Mutating a nanobody against Thermotoga maritima OR38

The target is protein OR38 from Thermotoga maritima: MGSHQEYIKKVTDELKELIQNVNDDIKEVEKNPEDMEYWNKIYRLVHTMKEITETMGFSSVAKVLHTIMNLVDKMLNSEIKITSDLIDKVKKKLDMVTRELDKKVSGSYLVPR

The starting nanobody, numbered sequentially along its chain: QVQLQESGGGLVQAGGSLRLSCAASGTTSNLKGMGWYRQAPGKERELVAGILSGLFTRYADSVKGRFTISRDNAKNTVYLQMNSLKPEDTAVYYCAVTRYFPTDDVDEDAYWGQGTQVTVSS

Folding the sequences together gives this model.
């Protein structure tokens, strides 16, 4: 059904815009890794994305977002040292989220065929 | 660079209804979250209702089933329809525009309206 595919596309597009906002905030923490204001902004965006993906039933995406959320939460609570390797890990997981979202659009199209 | 124009507050008897409006203008393209907060005298500001991109809504437990948030994307305006009002709803109501889905953890970079008084008499 075209309306179901269209709705999935709209949600995925919104999530990709949120990912772009996270990447913009990551550029700021790459400049100053101890800037907790920007880490809190990243946490809020990832939490929003996790809530959306849970509502949509995108379980694989929600699991990756949960992992990112836990890492950022540990940074915010000073439970883990913030390093360039850790920032790169967050970036790689965001790339994985993007790839999983693309599968949701493609899978919806292919499954109804 | 964002201007908010709030309207719709006032005095109403318990059981009555009010509709709040908040029109946003200026540079709003990445400000997908809009919401209403309220603050009663001597209390902390609390989220009443939030909307993200016209797709997702959130309500405080105390207003679920009575209040409805909506957004007119063309006018960049958020509305709060308040039904079955109670004296406990008396507060200054604030519109907010933000990058995030509104929560009780208030975004320090949010844009805020000036506030509009809602008074519910018994």
């Amino acid at each position: 059904m075209g309306s179901h595919q269209e709705y999935i596309k709209k949600v995925t597009d919104e999530l990709k815009e949120l990912i772009q906002n996270v990447n913009d905030d990551i550029k700021e923490v790459e400049k100053n890794p101890e800037d907790m204001e920007y880490w809190n902004k990243i946490y809020r965006l990832v939490h929003t994305m996790k809530e959306i993906t849970e509502t949509m039933g995108f379980s694989s995406v929600a699991k990756v977002l949960h992992t990112i959320m836990n890492l950022v939460d540990k940074m915010l609570n000073s439970e883990i040292k913030i390093t360039s390797d850790l920032i790169d890990k967050v970036k790689k997981k965001l790339d994985m989220v993007t790839r999983e979202l693309d599968k949701k659009v493609s899978g919806s199209y292919l499954v109804p065929r | 660079q964002v201007q908010l124009q709030e309207s719709g507050g006032g005095l109403v008897q318990a059981g009555g209804s009010l509709r709040l409006s908040c029109a946003a203008s200026g540079t709003t393209s990445n400000l997908k979250g809009m919401g209403w907060y309220r603050q009663a005298p001597g209390k902390e500001r609390e989220l009443v209702a939030g909307i993200l991109s016209g797709l997702f809504t959130r309500y405080a437990d105390s207003v679920k089933g009575r209040f409805t948030i909506s957004r007119d994307n063309a006018k960049n305006t958020v509305y709060l329809q308040m039904n079955s009002l109670k004296p406990e709803d008396t507060a200054v109501y604030y519109c907010a525009v933000t990058r995030y889905f509104p929560t009780d953890d208030v975004d320090e970079d949010a844009y805020w309206g000036q506030g509009t008084q809602v008074t519910v008499s018994s």

Every structure and every effect on binding described here is predicted by computer, not measured.

1. What happens when the nanobody's second binding loop, CDR2, takes Ser53 to Gly and Leu55 to Tyr? Predicted affinity decreases. The pair removes a small polar side chain and adds an aromatic ring, but neither version can be placed reliably on the target, so contacts cannot explain the result. The starting design remains the parent sequence, the best so far and the basis for the next round.

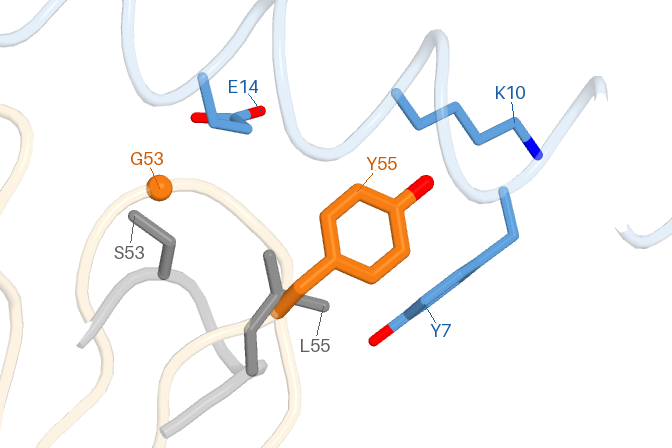
Leu55 to Tyr and Ser53 to Gly, with old side chains in gray, new ones in orange and target Tyr7, Lys10 and Glu14 in blue. Each close-up shows one of several predicted models, with close polar atoms joined by dashes; the text counts only contacts that most of the models share.

2. Does Lys32 to Arg in CDR1 make a difference? Predicted affinity is essentially unchanged, and the parent sequence stays. Both side chains are long and positively charged, and the binding position is uncertain with either.

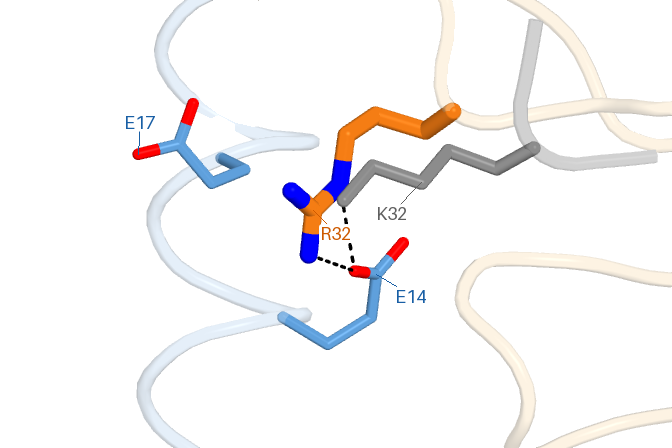
Lys32 to Arg, with target Glu14 and Glu17.

3. What about Ser53 to Glu, combined with Phe101 to Leu, Asp105 to Asn and Asp109 to Thr in CDR3? The variant ranks lower and is dropped. CDR2 gains a negative charge while CDR3 loses two, along with a ring. With no dependable model of the complex, the cause stays open.

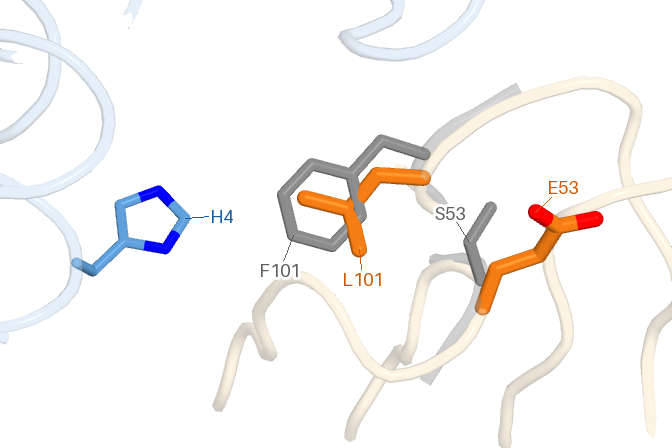
Ser53 to Glu and Phe101 to Leu, with target His4 and the old binder laid onto the new pose.

4. How do Val106 to Ile and Asp107 to Tyr fare in CDR3? Predicted affinity rises. The nanobody now has a well-defined placement, with its Tyr107 resting against target Arg44, whose flat charged group is a common partner for aromatic rings. Ile106 makes no lasting contact with the target, so the tyrosine is the more visible candidate, though this round does not separate them. Both mutations enter the parent sequence.

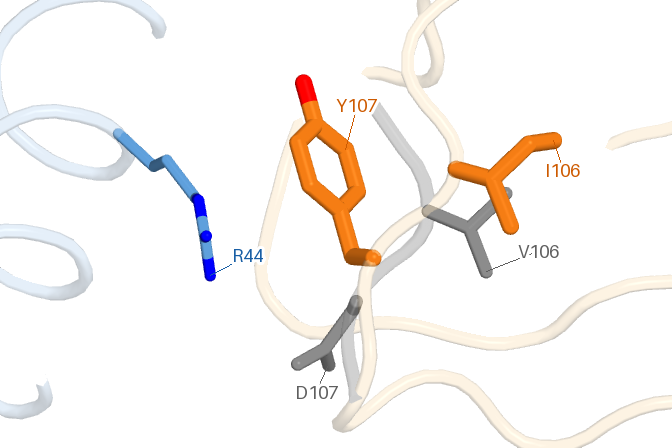
Asp107 to Tyr and Val106 to Ile, with target Arg44.

5. What follows from Leu52 to Met in CDR2, plus Tyr100 to Thr, Phe101 to Asn and Asp109 to Tyr? Predicted affinity falls sharply. In the parent sequence, Leu52 lies against target Thr48 and Ile52, Tyr100 against target Arg44 and Leu45, and Phe101 against target Thr48, while Asp109 only grazes target Lys41 and Arg44. The variant has no clear placement and is discarded. Trading two packed rings for small polar groups is a plausible cause, though none of the mutations is tested alone.

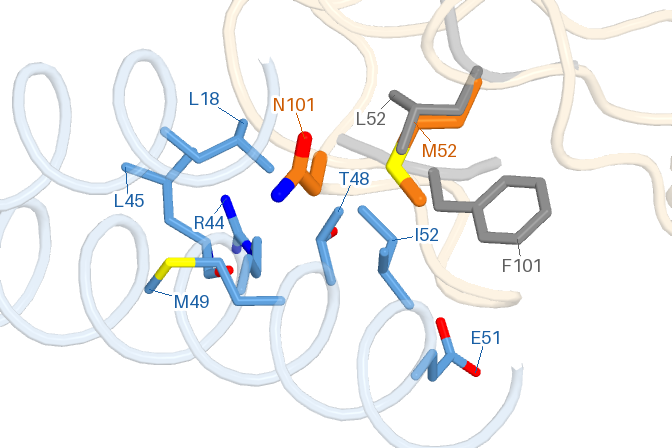
Phe101 to Asn and Leu52 to Met, laid onto the earlier pose, with target residues including Leu18, Thr48, Glu51 and Ile52.

6. What does Ser53 to Gly do by itself? It is expected to reduce affinity. The nanobody's Ser53 sits against target Glu14 and hydrogen bonds to it, whereas the glycine variant cannot be positioned with confidence. Glycine has no hydroxyl to offer the carboxylate, which probably matters in this version of the loop. The parent sequence keeps its serine.

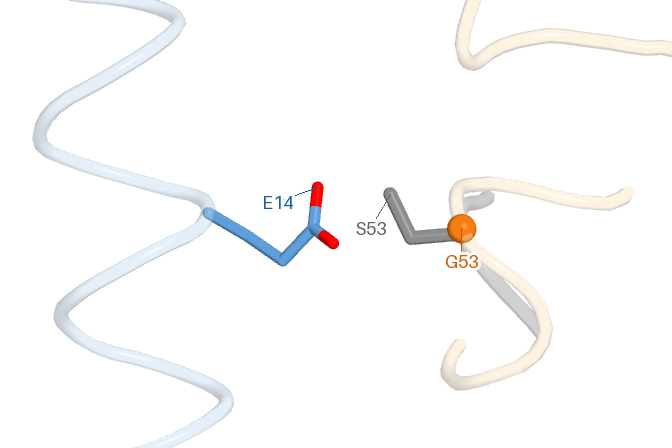
Ser53 to Gly, with target Glu14.

7. And the opposite exchange next door, Gly54 to Ser? This underperforms in silico and is set aside. Gly54 has no consistent target contact to lose, and the variant's placement is uncertain, so contacts give no explanation. The loop as it stands may need glycine's backbone freedom.

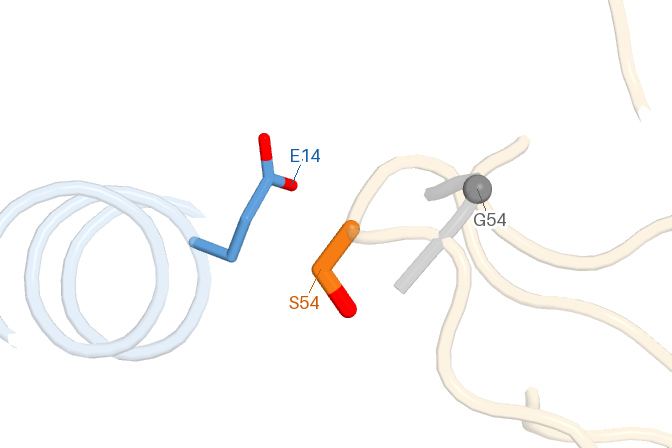
Gly54 to Ser, laid onto the earlier pose, with target Glu14.

8. How does the nanobody respond to Phe101 to Gly? Predicted affinity decreases greatly. Phe101 packs against target Thr48 and also forms a backbone hydrogen bond with it. Glycine could in principle keep that bond, yet the modelled complex becomes unreliable. The side chain probably supplies useful packing, helps hold CDR3 in shape, or both, and it stays in the parent sequence.

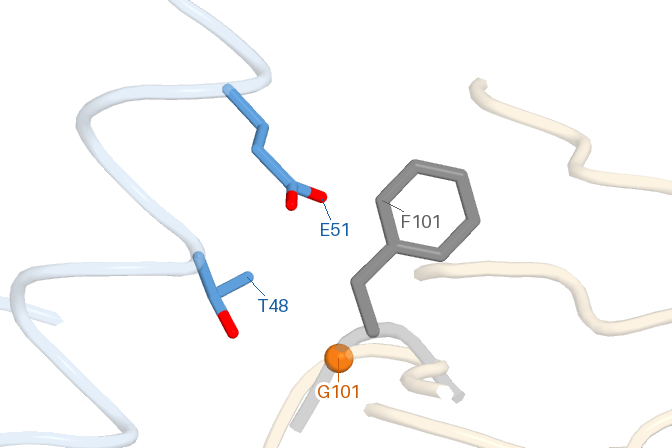
Phe101 to Gly, with target Thr48 and Glu51.

9. What is the effect of Leu52 to Phe? Predicted affinity increases substantially. The nanobody's leucine touches target Thr48 and Ile52, and phenylalanine keeps both while also reaching target Leu18. The larger nonpolar side chain seems to cover this mostly hydrophobic patch more fully. The gain belongs to this single mutation, which joins the parent sequence.

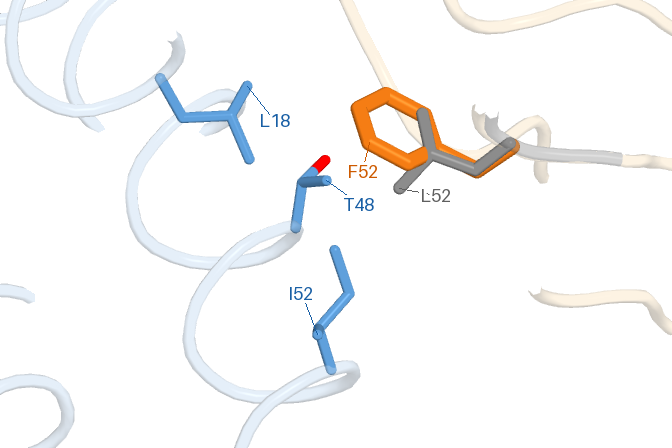
Leu52 to Phe, with target Leu18, Thr48 and Ile52.

10. What if CDR2 takes Phe52 to Ile, Ser53 to Gly, Gly54 to Ser and Leu55 to Tyr all at once? The variant ranks far higher and becomes the parent sequence. Nanobody Ile52 keeps target Thr48 and Ile52 but gives up Leu18. Gly53 now only brushes target Glu14, while Ser54 takes over the hydrogen bonding, through both backbone and side chain. Tyr55 retains leucine's contacts with target Tyr7 and Val11 and adds Lys10. In CDR1, Asn30 gains a backbone hydrogen bond to target Asn21, and Lys32 trades its salt bridge with target Glu14 for packing against Glu17 and Leu18. Since Gly53 and Ser54 each rank lower alone, the mutations probably depend on one another, with the hydroxyl moving one place along a refitted loop.

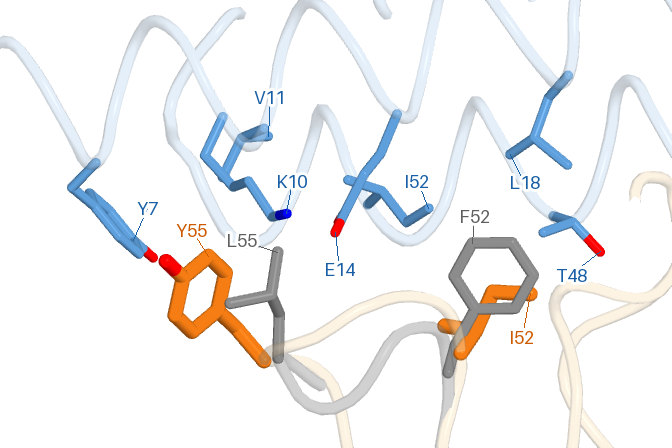
Leu55 to Tyr and Phe52 to Ile, with target residues including Tyr7, Lys10, Val11, Thr48 and Ile52.

11. Where do Ile52 to Gln and Ser54 to Gly take the nanobody? Predicted affinity falls steeply, and neither is kept. Gln52 still touches target Thr48 but loses target Ile52, and Gly54 holds target Glu14 only through the backbone. Elsewhere, nanobody Asn30, Lys32 and Tyr55 lose target Asn21, Leu18 and Val11, respectively. A polar amide on a hydrophobic patch and a missing hydroxyl could each unsettle the wider fit.

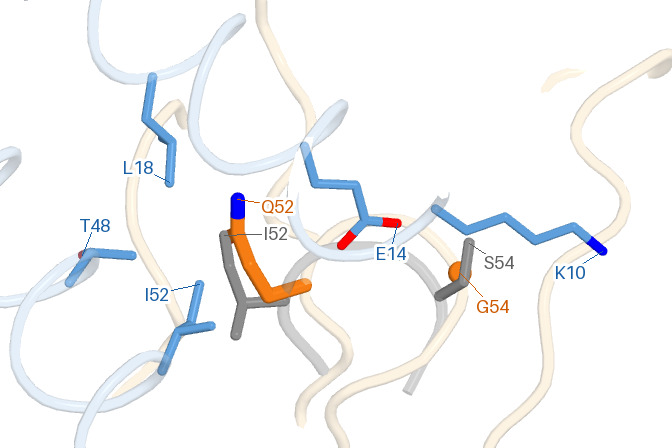
Nanobody Ile52 to Gln and Ser54 to Gly, with target Lys10, Glu14, Leu18, Thr48 and Ile52.

12. How about Asn30 to Asp with Phe56 to Ser? The pair ranks far lower, leaving the parent sequence intact. Nanobody Phe56 nestles among target Val11, Ile52, Thr55 and Met56, a largely nonpolar surface that serine is probably too small and polar to cover. Asp30 adds a charge where the nanobody's backbone bonds to target Asn21. The variant has no trustworthy placement, and either mutation could contribute.

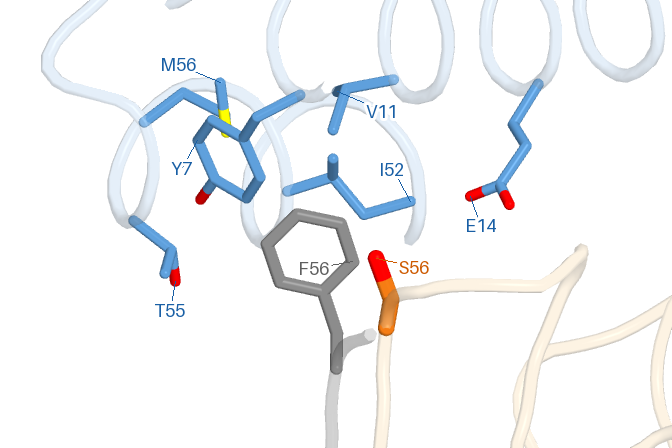
Phe56 to Ser, with target residues including Val11, Ile52, Thr55 and Met56.

13. What comes of Phe101 to Met and Tyr107 to Ala? Together they are expected to reduce affinity, and are not adopted. Met101 preserves the packing and backbone bond at target Thr48 but no longer reaches Glu51, while Ala107 still touches target Arg44. The salt bridge to that arginine passes from nanobody Glu108 to Asp105, which adds a backbone bond to it, and Tyr100 picks up target Lys41. These new contacts apparently do not make up for replacing the two rings.

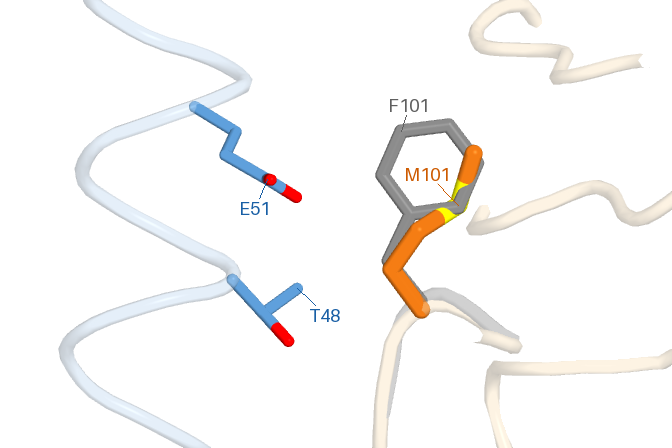
Phe101 to Met, with target Thr48 and Glu51.

14. What happens when Tyr55 to Leu and Tyr107 to Asp restore two starting residues? The variant underperforms heavily in silico and is dropped. Leu55 keeps target Tyr7 and Lys10 but misses Val11, and Asp107 replaces packing against target Arg44 with a salt bridge. Phe101 loses target Glu51, and Asp109 replaces Glu108 as the nanobody's negative charge near target Glu37. The new ion pair seems to be worth less than the lost packing, though the two mutations are not separated.

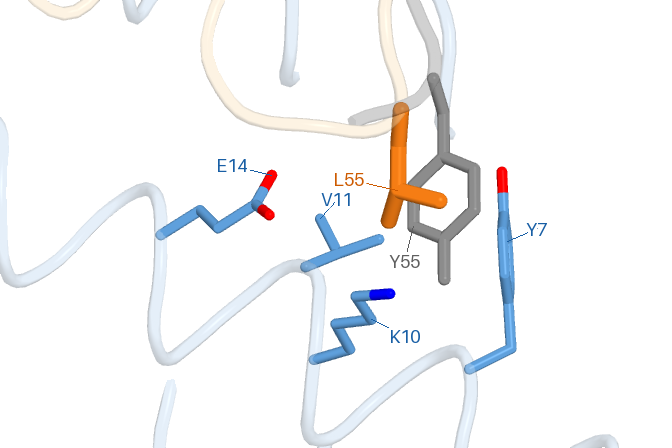
Tyr55 to Leu, with target Tyr7, Lys10, Val11 and Glu14.

15. How does the set Tyr55 to Arg, Phe101 to Leu, Tyr107 to Leu and Glu108 to Asp compare? It ranks far below the parent sequence, which stands. The set removes rings that meet target Tyr7, Lys10 and Val11, Thr48 and Glu51, and Arg44, and shortens the acid that pairs with Arg44. No reliable complex emerges, so lost aromatic packing is only a likely explanation.

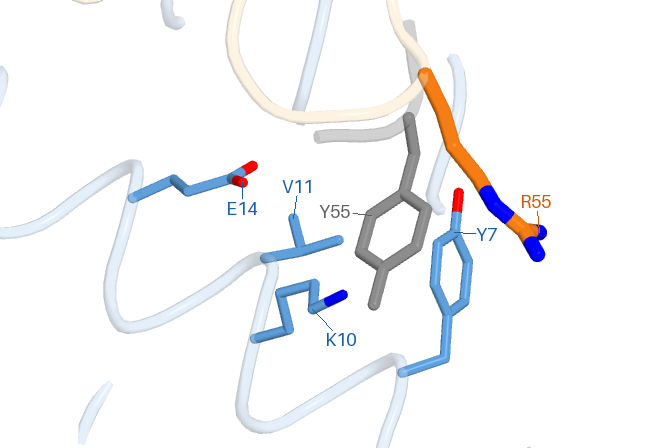
Tyr55 to Arg, with target Tyr7, Lys10, Val11 and Glu14.

16. What do Ser54 to Tyr, Phe56 to Trp, Arg58 to Leu and Tyr100 to Leu do together? Predicted affinity decreases sharply, and none is carried forward. Bulkier residues may crowd the places where Ser54 meets target Glu14 and Phe56 meets its nonpolar patch. Leucine cannot reproduce Arg58's salt bridge to target Glu51, and may cover target Arg44 and Leu45 less well than Tyr100. The variant's position is too uncertain to choose among these ideas.

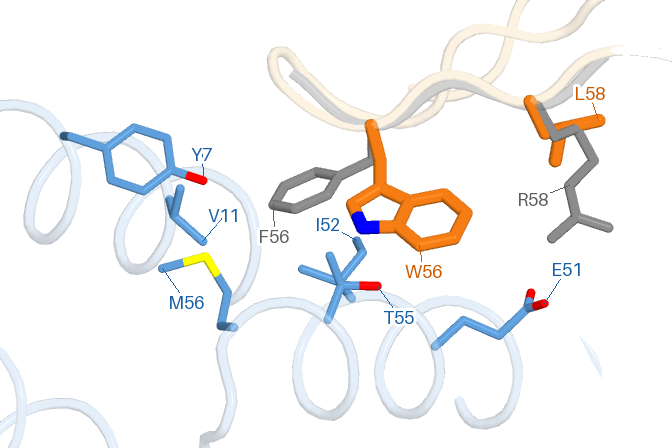
Phe56 to Trp and Arg58 to Leu, laid onto the earlier pose, with target residues including Val11, Glu51, Ile52 and Met56.

17. What is the result of Lys32 to Arg, Tyr55 to Leu, Phe101 to Trp and Tyr107 to Asp? The combination is expected to reduce affinity greatly and is not kept. In the parent sequence, Lys32 lies along target Glu17 and Leu18 and forms a salt bridge with the former, while Phe101 meets target Thr48 and Glu51. The variant cannot be placed reliably. It includes the pair from round 14, which may be enough to explain the drop, so it says little about Arg32 or Trp101.

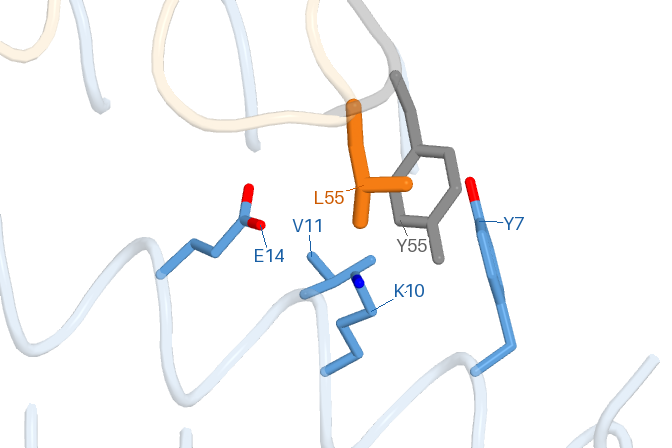
Tyr55 to Leu, shown with target Tyr7, Lys10, Val11 and Glu14.

18. What about Tyr55 to Ser alongside Tyr107 to Ala? Predicted affinity falls a long way, and the parent sequence is retained. Without the rings that meet target Tyr7, Lys10, Val11 and Arg44, the binding position is unresolved. Ala107 also appears in round 13, where the complex holds and the loss is smaller, which suggests that position 55 matters considerably.

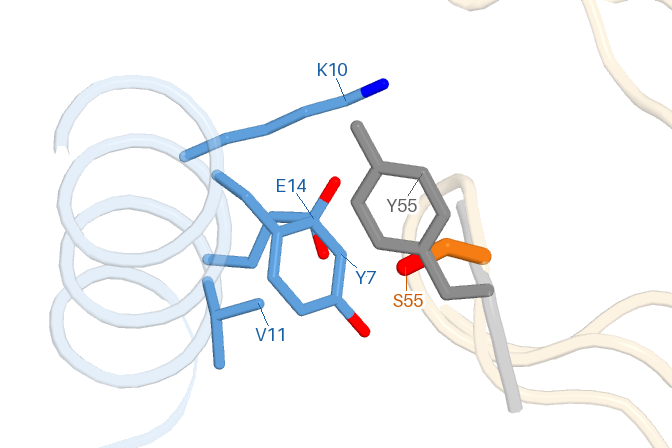
Tyr55 to Ser, with target Tyr7, Lys10, Val11 and Glu14.

The best design overall comes from round 10. It ranks far higher than the start, has a confidently predicted interface, and carries Leu52 to Ile, Ser53 to Gly, Gly54 to Ser, Leu55 to Tyr, Val106 to Ile and Asp107 to Tyr.

Its sequence is: QVQLQESGGGLVQAGGSLRLSCAASGTTSNLKGMGWYRQAPGKERELVAGIIGSYFTRYADSVKGRFTISRDNAKNTVYLQMNSLKPEDTAVYYCAVTRYFPTDDIYEDAYWGQGTQVTVSS

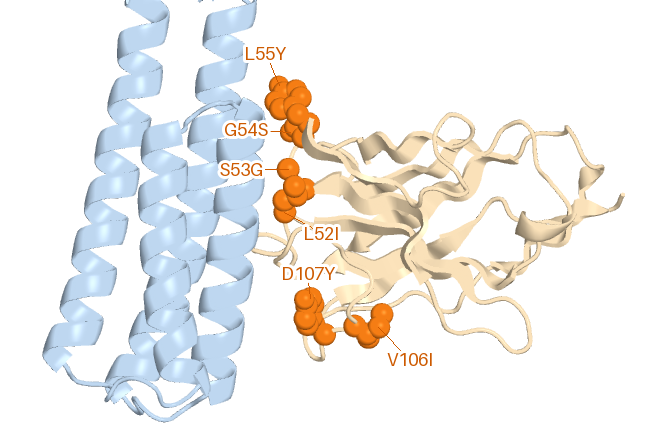
The whole final complex, with the target in pale blue, the nanobody in pale orange and side chains that differ from the start as orange spheres.

On this helical surface of OR38, the predictions favor a CDR2 with nonpolar packing and a well-placed hydrogen bond donor. That means Phe or Ile at nanobody position 52 against target Thr48 and Ile52, Tyr55 against target Tyr7, Lys10 and Val11, and Phe56 on the patch around target Val11 and Met56. Target Glu14 is best served by Ser54, in company with the nanobody's Ile52, Gly53 and Tyr55.

In CDR3, they favor aromatic side chains at 100, 101 and 107, covering target Arg44, Leu45, Thr48 and Glu51. Modelled salt bridges complete the interface, joining nanobody Lys32, Arg58, Arg99 and Glu108 to target Glu17, Glu51, Asp25 and Arg44, respectively, while Asn30 and Arg99 hydrogen bond to target Asn21. Single mutations support the packing roles of positions 52 and 101, whereas the other preferences rest mostly on combinations or modelled contacts.

The predictions argue against replacing the interface rings with small or polar residues, putting a polar side chain at nanobody position 52, giving up packing for a salt bridge, and leaving target Glu14 without a serine partner.